# Helix by Helix: A Minibinder on an Anti-Sigma Factor Antagonist

The target is an anti-sigma factor antagonist from Micrococcaceae, possibly one domain of the full protein.

Target sequence: MQFEVEPTGGDGAVIRLSGRLNMIAAPLFRELVTRIVDQEGRTRIVVDLAGTDFMDSTGLGALISGLKTTRLAGGDLRIAQACAGGTCGGHDR

Starting binder, an 88-residue minibinder: MNKKKKFKKLSEEEKAKIFEKLAEERSKFHFKIASELLNGGDDPEEGKKKIKELMEEFLKKVREAGPPDFPEFKKAVKDIQEAVEELL

Structure prediction before any mutation:
Amino acid sequence: MQFEVEPTGGDGAVIRLSGRLNMIAAPLFRELVTRIVDQEGRTRIVVDLAGTDFMDSTGLGALISGLKTTRLAGGDLRIAQACAGGTCGGHDR
Amino acid sequence: MNKKKKFKKLSEEEKAKIFEKLAEERSKFHFKIASELLNGGDDPEEGKKKIKELMEEFLKKVREAGPPDFPEFKKAVKDIQEAVEELL
Repeated sequence: MQFEVEPTGGDGAVIRLSGRLNMIAAPLFRELVTRIVDQEGRTRIVVDLAGTDFMDSTGLGALISGLKTTRLAGGDLRIAQACAGGTCGGHDR
Repeated sequence: MNKKKKFKKLSEEEKAKIFEKLAEERSKFHFKIASELLNGGDDPEEGKKKIKELMEEFLKKVREAGPPDFPEFKKAVKDIQEAVEELL
């Protein structure tokens, strides 16, 4: 379970997740997003899930919490590469 | 009684296969939900409608795969409902 943060532009960041987004990782992810927004002012976040092969309801809740945090700060949160847990969700381009 | 009736008839091997398949479908379901919630358009009504459709499809797959009263399925549905309510 690792998080890599790469700043993008002046107000963005990419968070790369590796491992499982579960009840252990979820609170760490929430704290990381809060930190990026509050201390670095980066409110436009992309969460890269290519290295994430598992997600449960706790992990989903953490992503939703991160979305709320970024939107309250005037930004947004999106995900990329949501195929790691098996068949891709829908027909991504 | 109803949870015991159908699930109890299965051998341990049949239960394990059902559980494994449901775990795979549940993880795929969570990824699909995350994609719709975070990468969907700006229309929350369209997003809620899509989430409902995904939940119904997941429930259908669970019922086709095994007993209709599988306890892990009910917990998964409840957890997703709570996540969607947090968006509202």

Every structure and every binding effect below is computed, with effects judged from modelled interfaces and nothing measured.

## Helix 1 against the target's loop and strand

Round 1 makes three replacements in binder helix 1: K28H+H30K+L38Y. In the template, which is the best design so far and here the starting binder, K28 only grazes target G85. H30 lies against target M55, D56 and S57, and its side chain hydrogen-bonds to the backbone of M55. L38 rests on target L63, L77 and I79.

So here's the deal with the K28H+H30K+L38Y variant: it is predicted to bind the target far worse. The template stays. The model finds no placement it trusts, so there are no new contacts to read. One plausible factor is L38Y, which brings a polar hydroxyl to a greasy patch, but the three changes can't be separated.

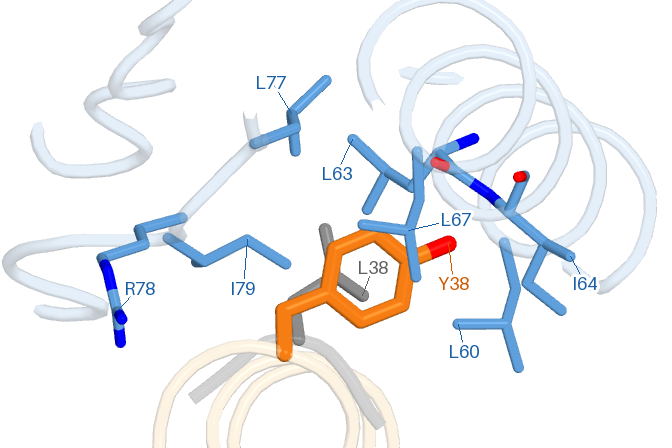
Binder L38Y, with the old side chain in gray, the new one in orange and target residues including L63, L77 and I79 in blue. Throughout, dashed lines are the polar contacts of just the one model drawn; a bond that most other predictions lack is treated as absent in the text.

Round 2 tests L38Y+N39D+D79N+A83T. L38 sits on the same greasy patch. Its neighbor N39 rests on target I79 and hydrogen-bonds to that residue's backbone through its side chain. In binder helix 3, D79 has no lasting contact and A83 just brushes target I64.

The L38Y+N39D+D79N+A83T variant's engagement with the target likely fades, so the template is kept. Again the model can't settle on a reliable pose. N39D may contribute, since it trades a neutral amide for a negative charge where a hydrogen bond was being made.

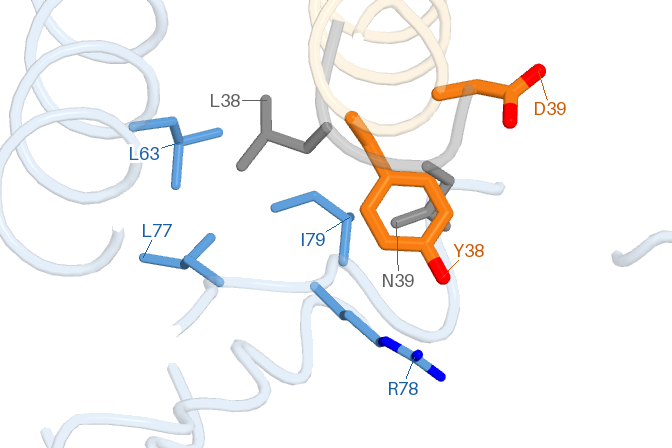
Binder L38Y and N39D beside target L63, L77, R78 and I79.

Round 3 tests F31M+I33W+D79T+A83Y. F31, in helix 1, is the binder's broadest contact: it touches target L49, T52, D53, F54, M55, A82 and G85. I33 sits on target L60. D79 and A83 are the helix 3 residues from the previous round, with little or no contact.

Were the binder to take on F31M+I33W+D79T+A83Y, the predicted result would be a large loss of binding. The template is unchanged, and the variant has no dependable pose. Two of the replacements, I33W and A83Y, add a lot of bulk, which may be hard to fit, though the grouping hides which change matters most.

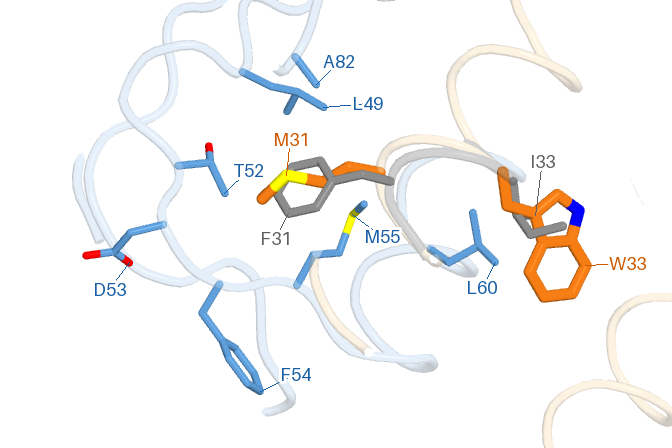
Binder F31M and I33W near target L49, F54, M55 and L60.

Round 4 tests L37F+L38R+N39V+L87F. L37, in helix 1, and L87, near the end of helix 3, both rest on target I64. L38 and N39 hold the contacts already described.

In the presence of L37F+L38R+N39V+L87F, binding to the target appears greatly diminished in the prediction, and the template stands. No trustworthy pose emerges here either. L38R is a likely contributor, because it would set a positive charge against target leucines and an isoleucine.

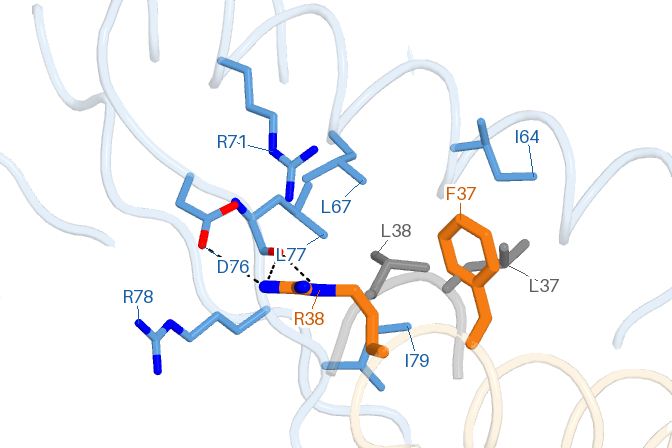
Binder L38R and L37F around target I64, L67, L77 and I79.

## Position 38 and the end of helix 3

Round 5 pairs K32W+L38P, both in helix 1. K32 has no lasting target contact, while L38 covers target L63, L77 and I79.

So here's the deal with the K32W+L38P variant: it is predicted to bind the target about the same. It isn't carried forward. The binder takes a different pose, in which W32 rests on target G61 and I64 and hydrogen-bonds to the G61 backbone and to S65, while P38 has no steady contact. The new tryptophan contacts may make up for those lost at position 38.

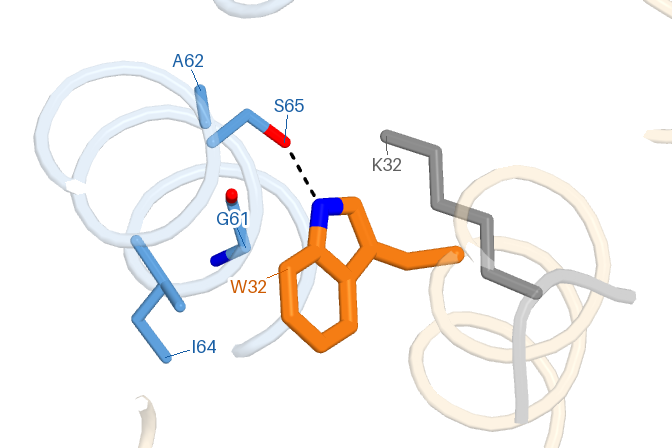
Binder K32W beside target G61, A62, I64 and S65, with the old binder laid onto the new pose.

Round 6 tests L38M+A76K. L38 is the same helix 1 residue on target L63, L77 and I79. A76, in helix 3, has no steady contact.

The L38M+A76K variant's engagement with the target likely intensifies, and it becomes the new template. M38 rests on target L63, L67 and L77, and its own backbone hydrogen-bonds with R78. K76 still touches nothing steadily. Methionine is greasy like leucine but longer and more flexible, which may help it reach L67. A share for A76K can't be ruled out.

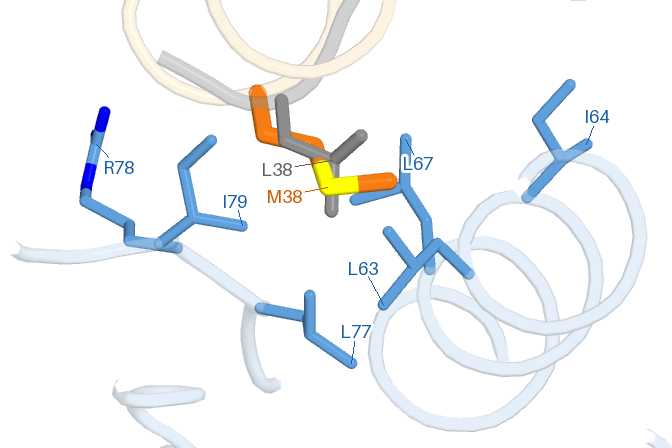
Binder L38M over target L63, L67, L77 and R78.

Round 7 tests R26G+D42E+A83D. R26, in helix 1, and D42, in a loop, have no steady contact, and A83 in helix 3 only brushes target I64.

Were the binder to take on R26G+D42E+A83D, the predicted result would be a large improvement in binding. This is the new template. D83 now rests on target S57 and hydrogen-bonds with it, a natural pairing of an acid with a hydroxyl. M38 also gains I64, and L87 gains L60 and G61, while binder E86 gives up a salt bridge with target K68. The new bond is an appealing explanation, but no variant isolates it.

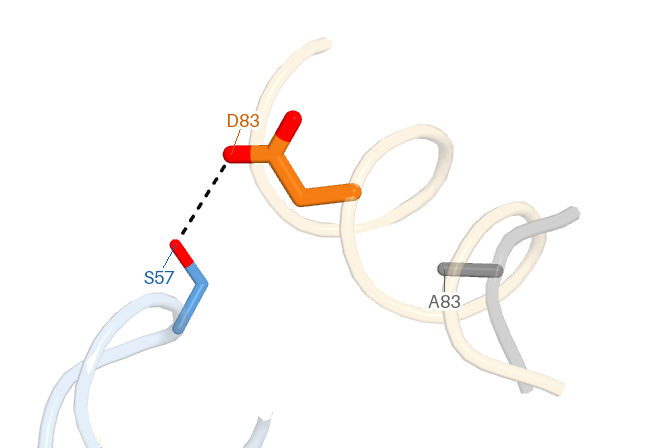
Binder A83D beside target S57, with the old binder laid onto the new pose.

Round 8 tests K32R+N39Y+L87F. K32 remains without steady contact, N39 hydrogen-bonds to the backbone of target I79, and L87 rests on target L60, G61 and I64.

In the presence of K32R+N39Y+L87F, binding to the target appears diminished in the prediction, so the template stays. Y39 keeps the bond to I79. F87 reaches target I64, L67, K68 and R71, and its backbone hydrogen-bonds with R71, but the binder shifts: L37 loses I64, and M38 trades L63 and I64 for I79. The larger ring at 87 may favor this less suitable placement.

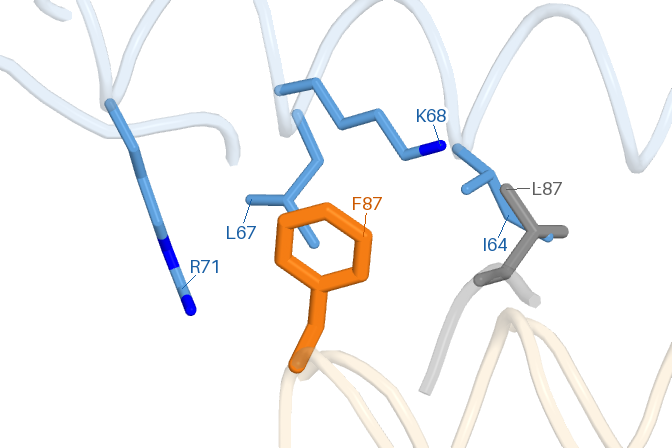
Binder L87F near target I64, L67, K68 and R71, with the old binder laid onto the new pose.

## The loop from L49 to S57

Round 9 tests F31H+K32Q+S35I+D83L. F31 now covers target L49, T52, F54 and M55. K32 makes no lasting contact, S35 grazes target I79 and A82, and D83 holds target S57.

So here's the deal with the F31H+K32Q+S35I+D83L variant: it is predicted to bind the target far worse. The template is kept. H31 holds on to only L49 and M55, L83 leaves S57 for I64, and L87 loses L60 and G61 as the pose shifts. Histidine is smaller and more polar than phenylalanine, which may suit this greasy spot less well.

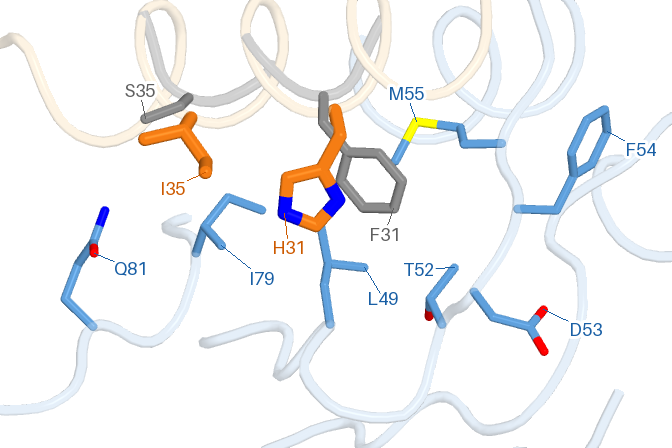
Binder F31H and S35I near target L49, F54, M55 and I79.

Round 10 tests A16K+I33V+M38F, all in helix 1. A16 has no steady contact, I33 rests on target L60, and M38 covers target L63, I64, L67 and L77.

The A16K+I33V+M38F variant's engagement with the target likely remains steady, and the template doesn't change. V33 keeps L60. F38 keeps all four of M38's contacts and adds I79, while H30 loses a contact with L60. Valine and phenylalanine are both greasy, so each may stand in reasonably well here.

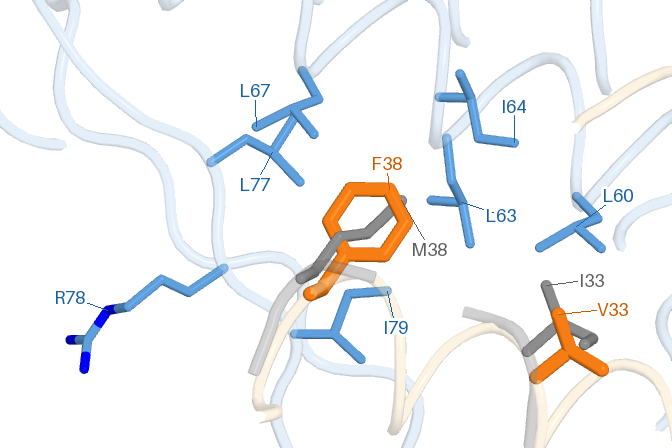
Binder M38F and I33V around target L60, L63, I64, L67 and L77.

Round 11 tests K28Y+H30N+A34M, also in helix 1. K28 grazes target G85 and G86. H30 rests on target M55, D56, S57 and L60 and hydrogen-bonds to the M55 backbone. A34 lightly touches target M55, L60, L63 and I79.

Were the binder to take on K28Y+H30N+A34M, the predicted result would be a large loss of binding, and the template stands. N30 hydrogen-bonds to the backbones of M55 and D56 but rests only on L60. M34 makes fuller contact with its neighbors and adds L49, yet the pose shifts, and both N39's bond to I79 and D83's bond to S57 disappear. The extra bulk at 34 may push the helix out of place.

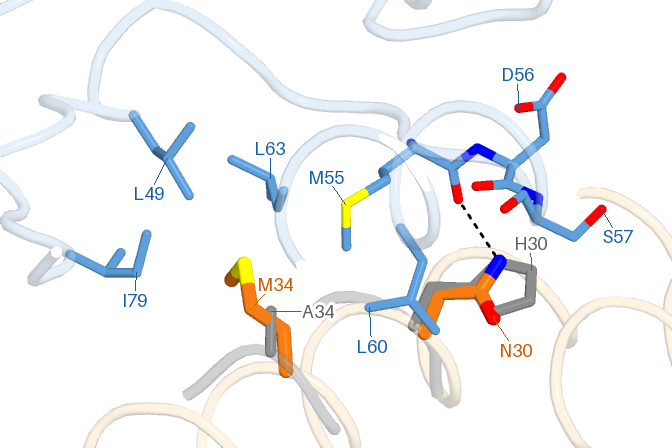
Binder H30N and A34M near target L49, M55, D56, S57 and L60.

Round 12 tests S27I+F31R. S27, one turn before F31 in helix 1, rests on target F54, and its side chain hydrogen-bonds to the M55 backbone. F31 covers L49, T52, F54 and M55.

In the presence of S27I+F31R, binding to the target appears greatly diminished in the prediction. The template stays, and the model gives no pose worth reading. Both changes plausibly hurt: isoleucine can't make serine's side-chain hydrogen bond, and arginine puts a charge where a greasy ring sat.

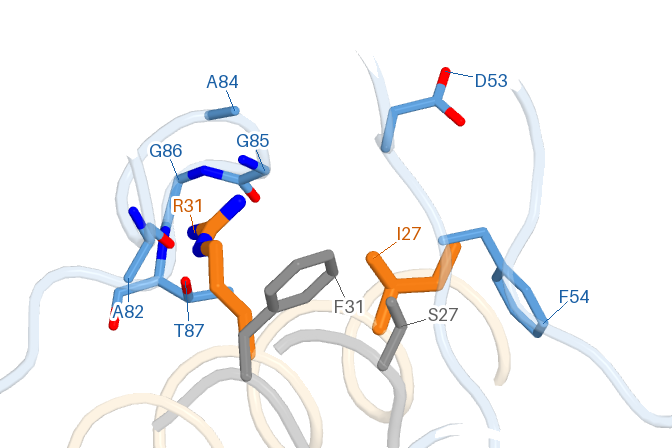
Binder F31R and S27I near target D53, F54 and G85, with the variant laid onto the earlier design's pose.

Round 13 tests F31M+I33V+E85N+L87V. F31 and I33 hold the contacts just described. In helix 3, E85 touches nothing steadily, and L87 rests on target L60, G61 and I64.

So here's the deal with the F31M+I33V+E85N+L87V variant: it is predicted to bind the target far worse. The template is retained. M31 keeps T52, F54 and M55 but loses L49. V33 keeps L60, and V87 is left with I64 alone. Losing the aromatic ring at 31 is a likely factor, though L87V and E85N changed too.

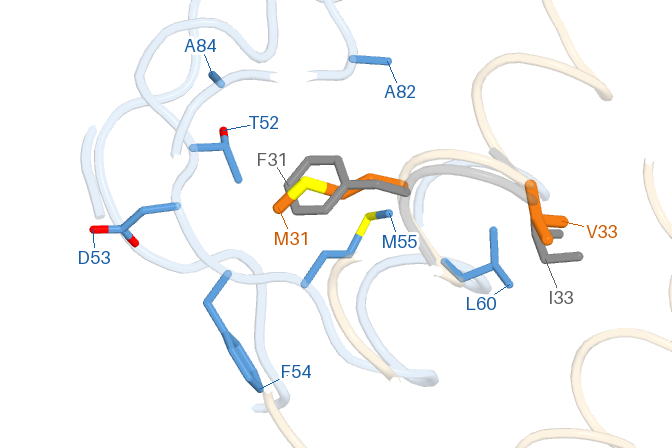
Binder F31M and I33V near target T52, F54, M55 and L60.

Round 14 narrows the set to F31L+I33V, at the same two helix 1 positions, with the same starting contacts.

The F31L+I33V variant's engagement with the target likely fades by a wide margin, so the template is kept. L31 rests only on target M55, while V33 still holds L60. Since I33V also appeared in round 10, where predicted binding held level, the loss more likely comes from position 31, where leucine is smaller and lacks the ring.

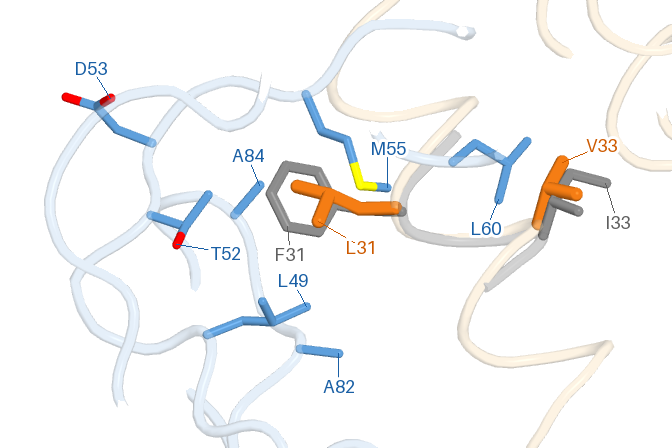
Binder F31L and I33V near target L49, T52, M55 and L60.

Round 15 tests H30Q+K32H. H30 rests on target M55, D56, S57 and L60 and hydrogen-bonds to the M55 backbone. K32 has no steady contact.

Were the binder to take on H30Q+K32H, the predicted result would be a large loss of binding, and the template remains. Q30 touches the same four residues but lacks the hydrogen bond, and H32 finds no steady partner. Elsewhere D83 lets go of S57. The missing bond at 30 may matter, but the contacts alone don't fully explain so large a drop.

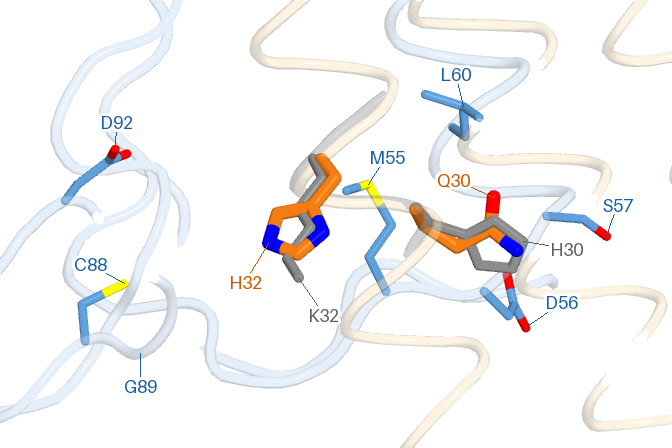
Binder H30Q and K32H near target M55, D56, S57 and L60.

## Both helices around S57 and L60

Round 16 tests K8A+Q81L+D83P+L87V. K8, in a loop, and Q81, in helix 3, have no steady contact. D83 rests on target S57 and hydrogen-bonds with it, and L87 rests on L60, G61 and I64.

In the presence of K8A+Q81L+D83P+L87V, binding to the target appears enhanced in the prediction, and this becomes the new template. P83 gives up the hydrogen bond but rests on both S57 and L60. V87 keeps only I64, and H30 gains a hydrogen bond to the D56 backbone. Proline's greasy ring may suit L60 better than an acid does, though four changes share the result.

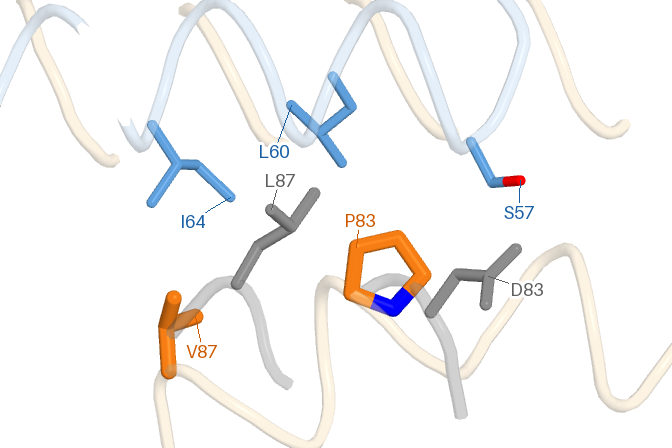
Binder L87V and D83P near target S57, L60 and I64, with the old binder laid onto the new pose.

Round 17 tests A23L+H30M+K32F+L37F, all in helix 1. A23 rests on target F54 and L37 on I64. H30 now hydrogen-bonds to the backbones of M55, D56 and S57 while resting on those three and L60. K32 has no steady contact.

So here's the deal with the A23L+H30M+K32F+L37F variant: it is predicted to bind the target far worse. The template stays. M30 touches the same four residues but makes none of the hydrogen bonds, as expected of a greasy side chain. L23 only skims F54, F37 adds L67, F32 finds nothing steady, and P83 loses L60.

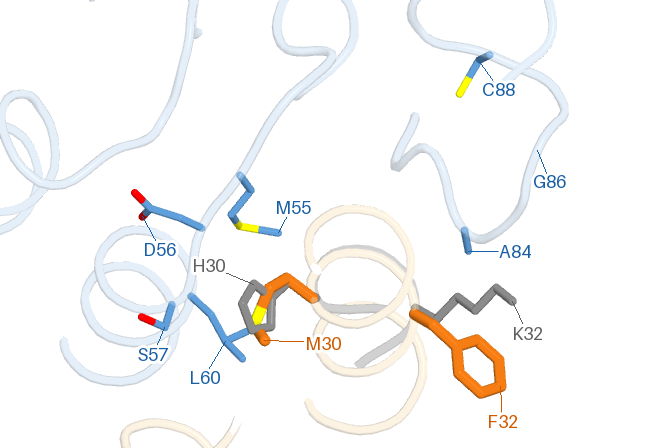
Binder H30M and K32F near target M55, D56, S57 and L60.

Round 18 tests K28R+H30R+K32V, again in helix 1. K28 and K32 have no steady contact, and H30 holds the contacts and three backbone bonds just described.

The K28R+H30R+K32V variant's engagement with the target likely fades by a wide margin, and the template is kept. R30 touches the same four residues but bonds only to the M55 backbone. P83 loses both S57 and L60, while M38 gains I79. Arginine's greater length and firm charge may fit this spot less well than histidine.

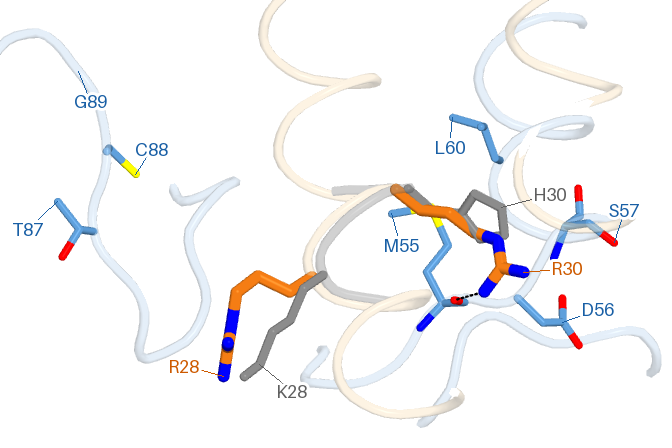
Binder H30R and K28R near target M55, D56, S57 and L60.

Round 19 tests K32L+M38W+N39M+P83T. K32 is without steady contact. M38 covers target L63, I64, L67 and L77, N39 rests on I79 and hydrogen-bonds to its backbone, and P83 rests on S57 and L60.

Were the binder to take on K32L+M38W+N39M+P83T, the predicted result would be a large loss of binding, so the template is unchanged. The model offers no reliable pose. Tryptophan may be too bulky at 38, and methionine can't replace the side-chain hydrogen bond of N39, but nothing separates the two.

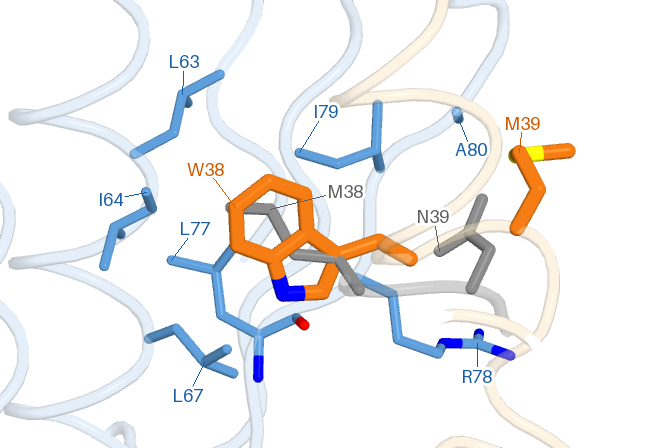
Binder M38W and N39M near target L63, I64, L67, L77 and I79.

The overall best is therefore the round 16 design, predicted to bind far better than the starting binder. It differs from the start by K8A+R26G+L38M+D42E+A76K+Q81L+A83P+L87V.

Final design: MNKKKKFAKLSEEEKAKIFEKLAEEGSKFHFKIASELMNGGEDPEEGKKKIKELMEEFLKKVREAGPPDFPEFKKKVKDILEPVEEVL

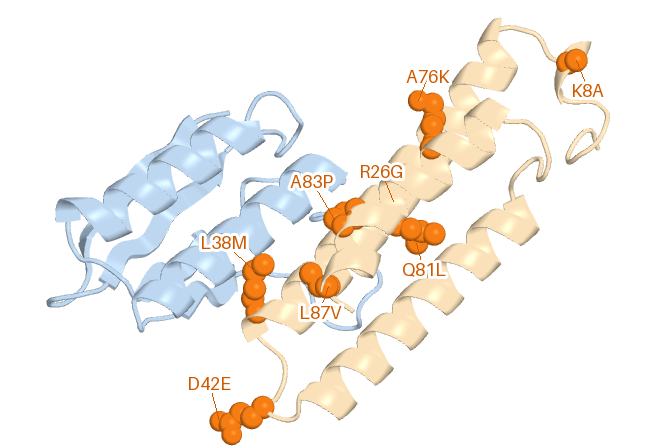
The whole final complex, with the target in pale blue, the binder in pale orange and the side chains that differ from the start as orange spheres.

## What this target wants from a binder

The predictions favor a helix whose first half grips the target's loop from L49 to S57 and whose second half covers the greasy surface from L60 to L77.

At the loop, position 31 calls for phenylalanine. Methionine, leucine, histidine and arginine all appear in variants with large predicted losses, and round 14 points to this position most directly. Position 30 favors histidine, which combines close contact with hydrogen bonds to the target's backbone. Lysine, asparagine, glutamine, methionine and arginine all accompany large losses, though always alongside other changes. S27 is best kept small and able to hydrogen-bond, on the evidence of one paired test.

Along the greasy surface, position 38 favors a flexible, greasy side chain such as methionine, and phenylalanine looks tolerable. Arginine, tyrosine and tryptophan there appear only in losing groups. Position 33 accepts isoleucine or valine against target L60. N39 is worth keeping for its bond to the I79 backbone, and L37 for its contact with I64, since no replacement at either is carried forward.

On helix 3, position 83 favors a compact side chain facing S57 and L60: aspartate and then proline arrive in improving groups, while leucine, threonine and tyrosine arrive in losing ones. Position 87 suits leucine or valine, with phenylalanine best avoided. Position 32 seldom finds a partner, and none of its replacements improves the prediction.

Above all, the predictions caution against charge on the greasy patch, against added bulk where the helix sits close, and against giving up side chains that bond to the target's backbone. Because most changes were tested in groups, these remain leanings to test one at a time.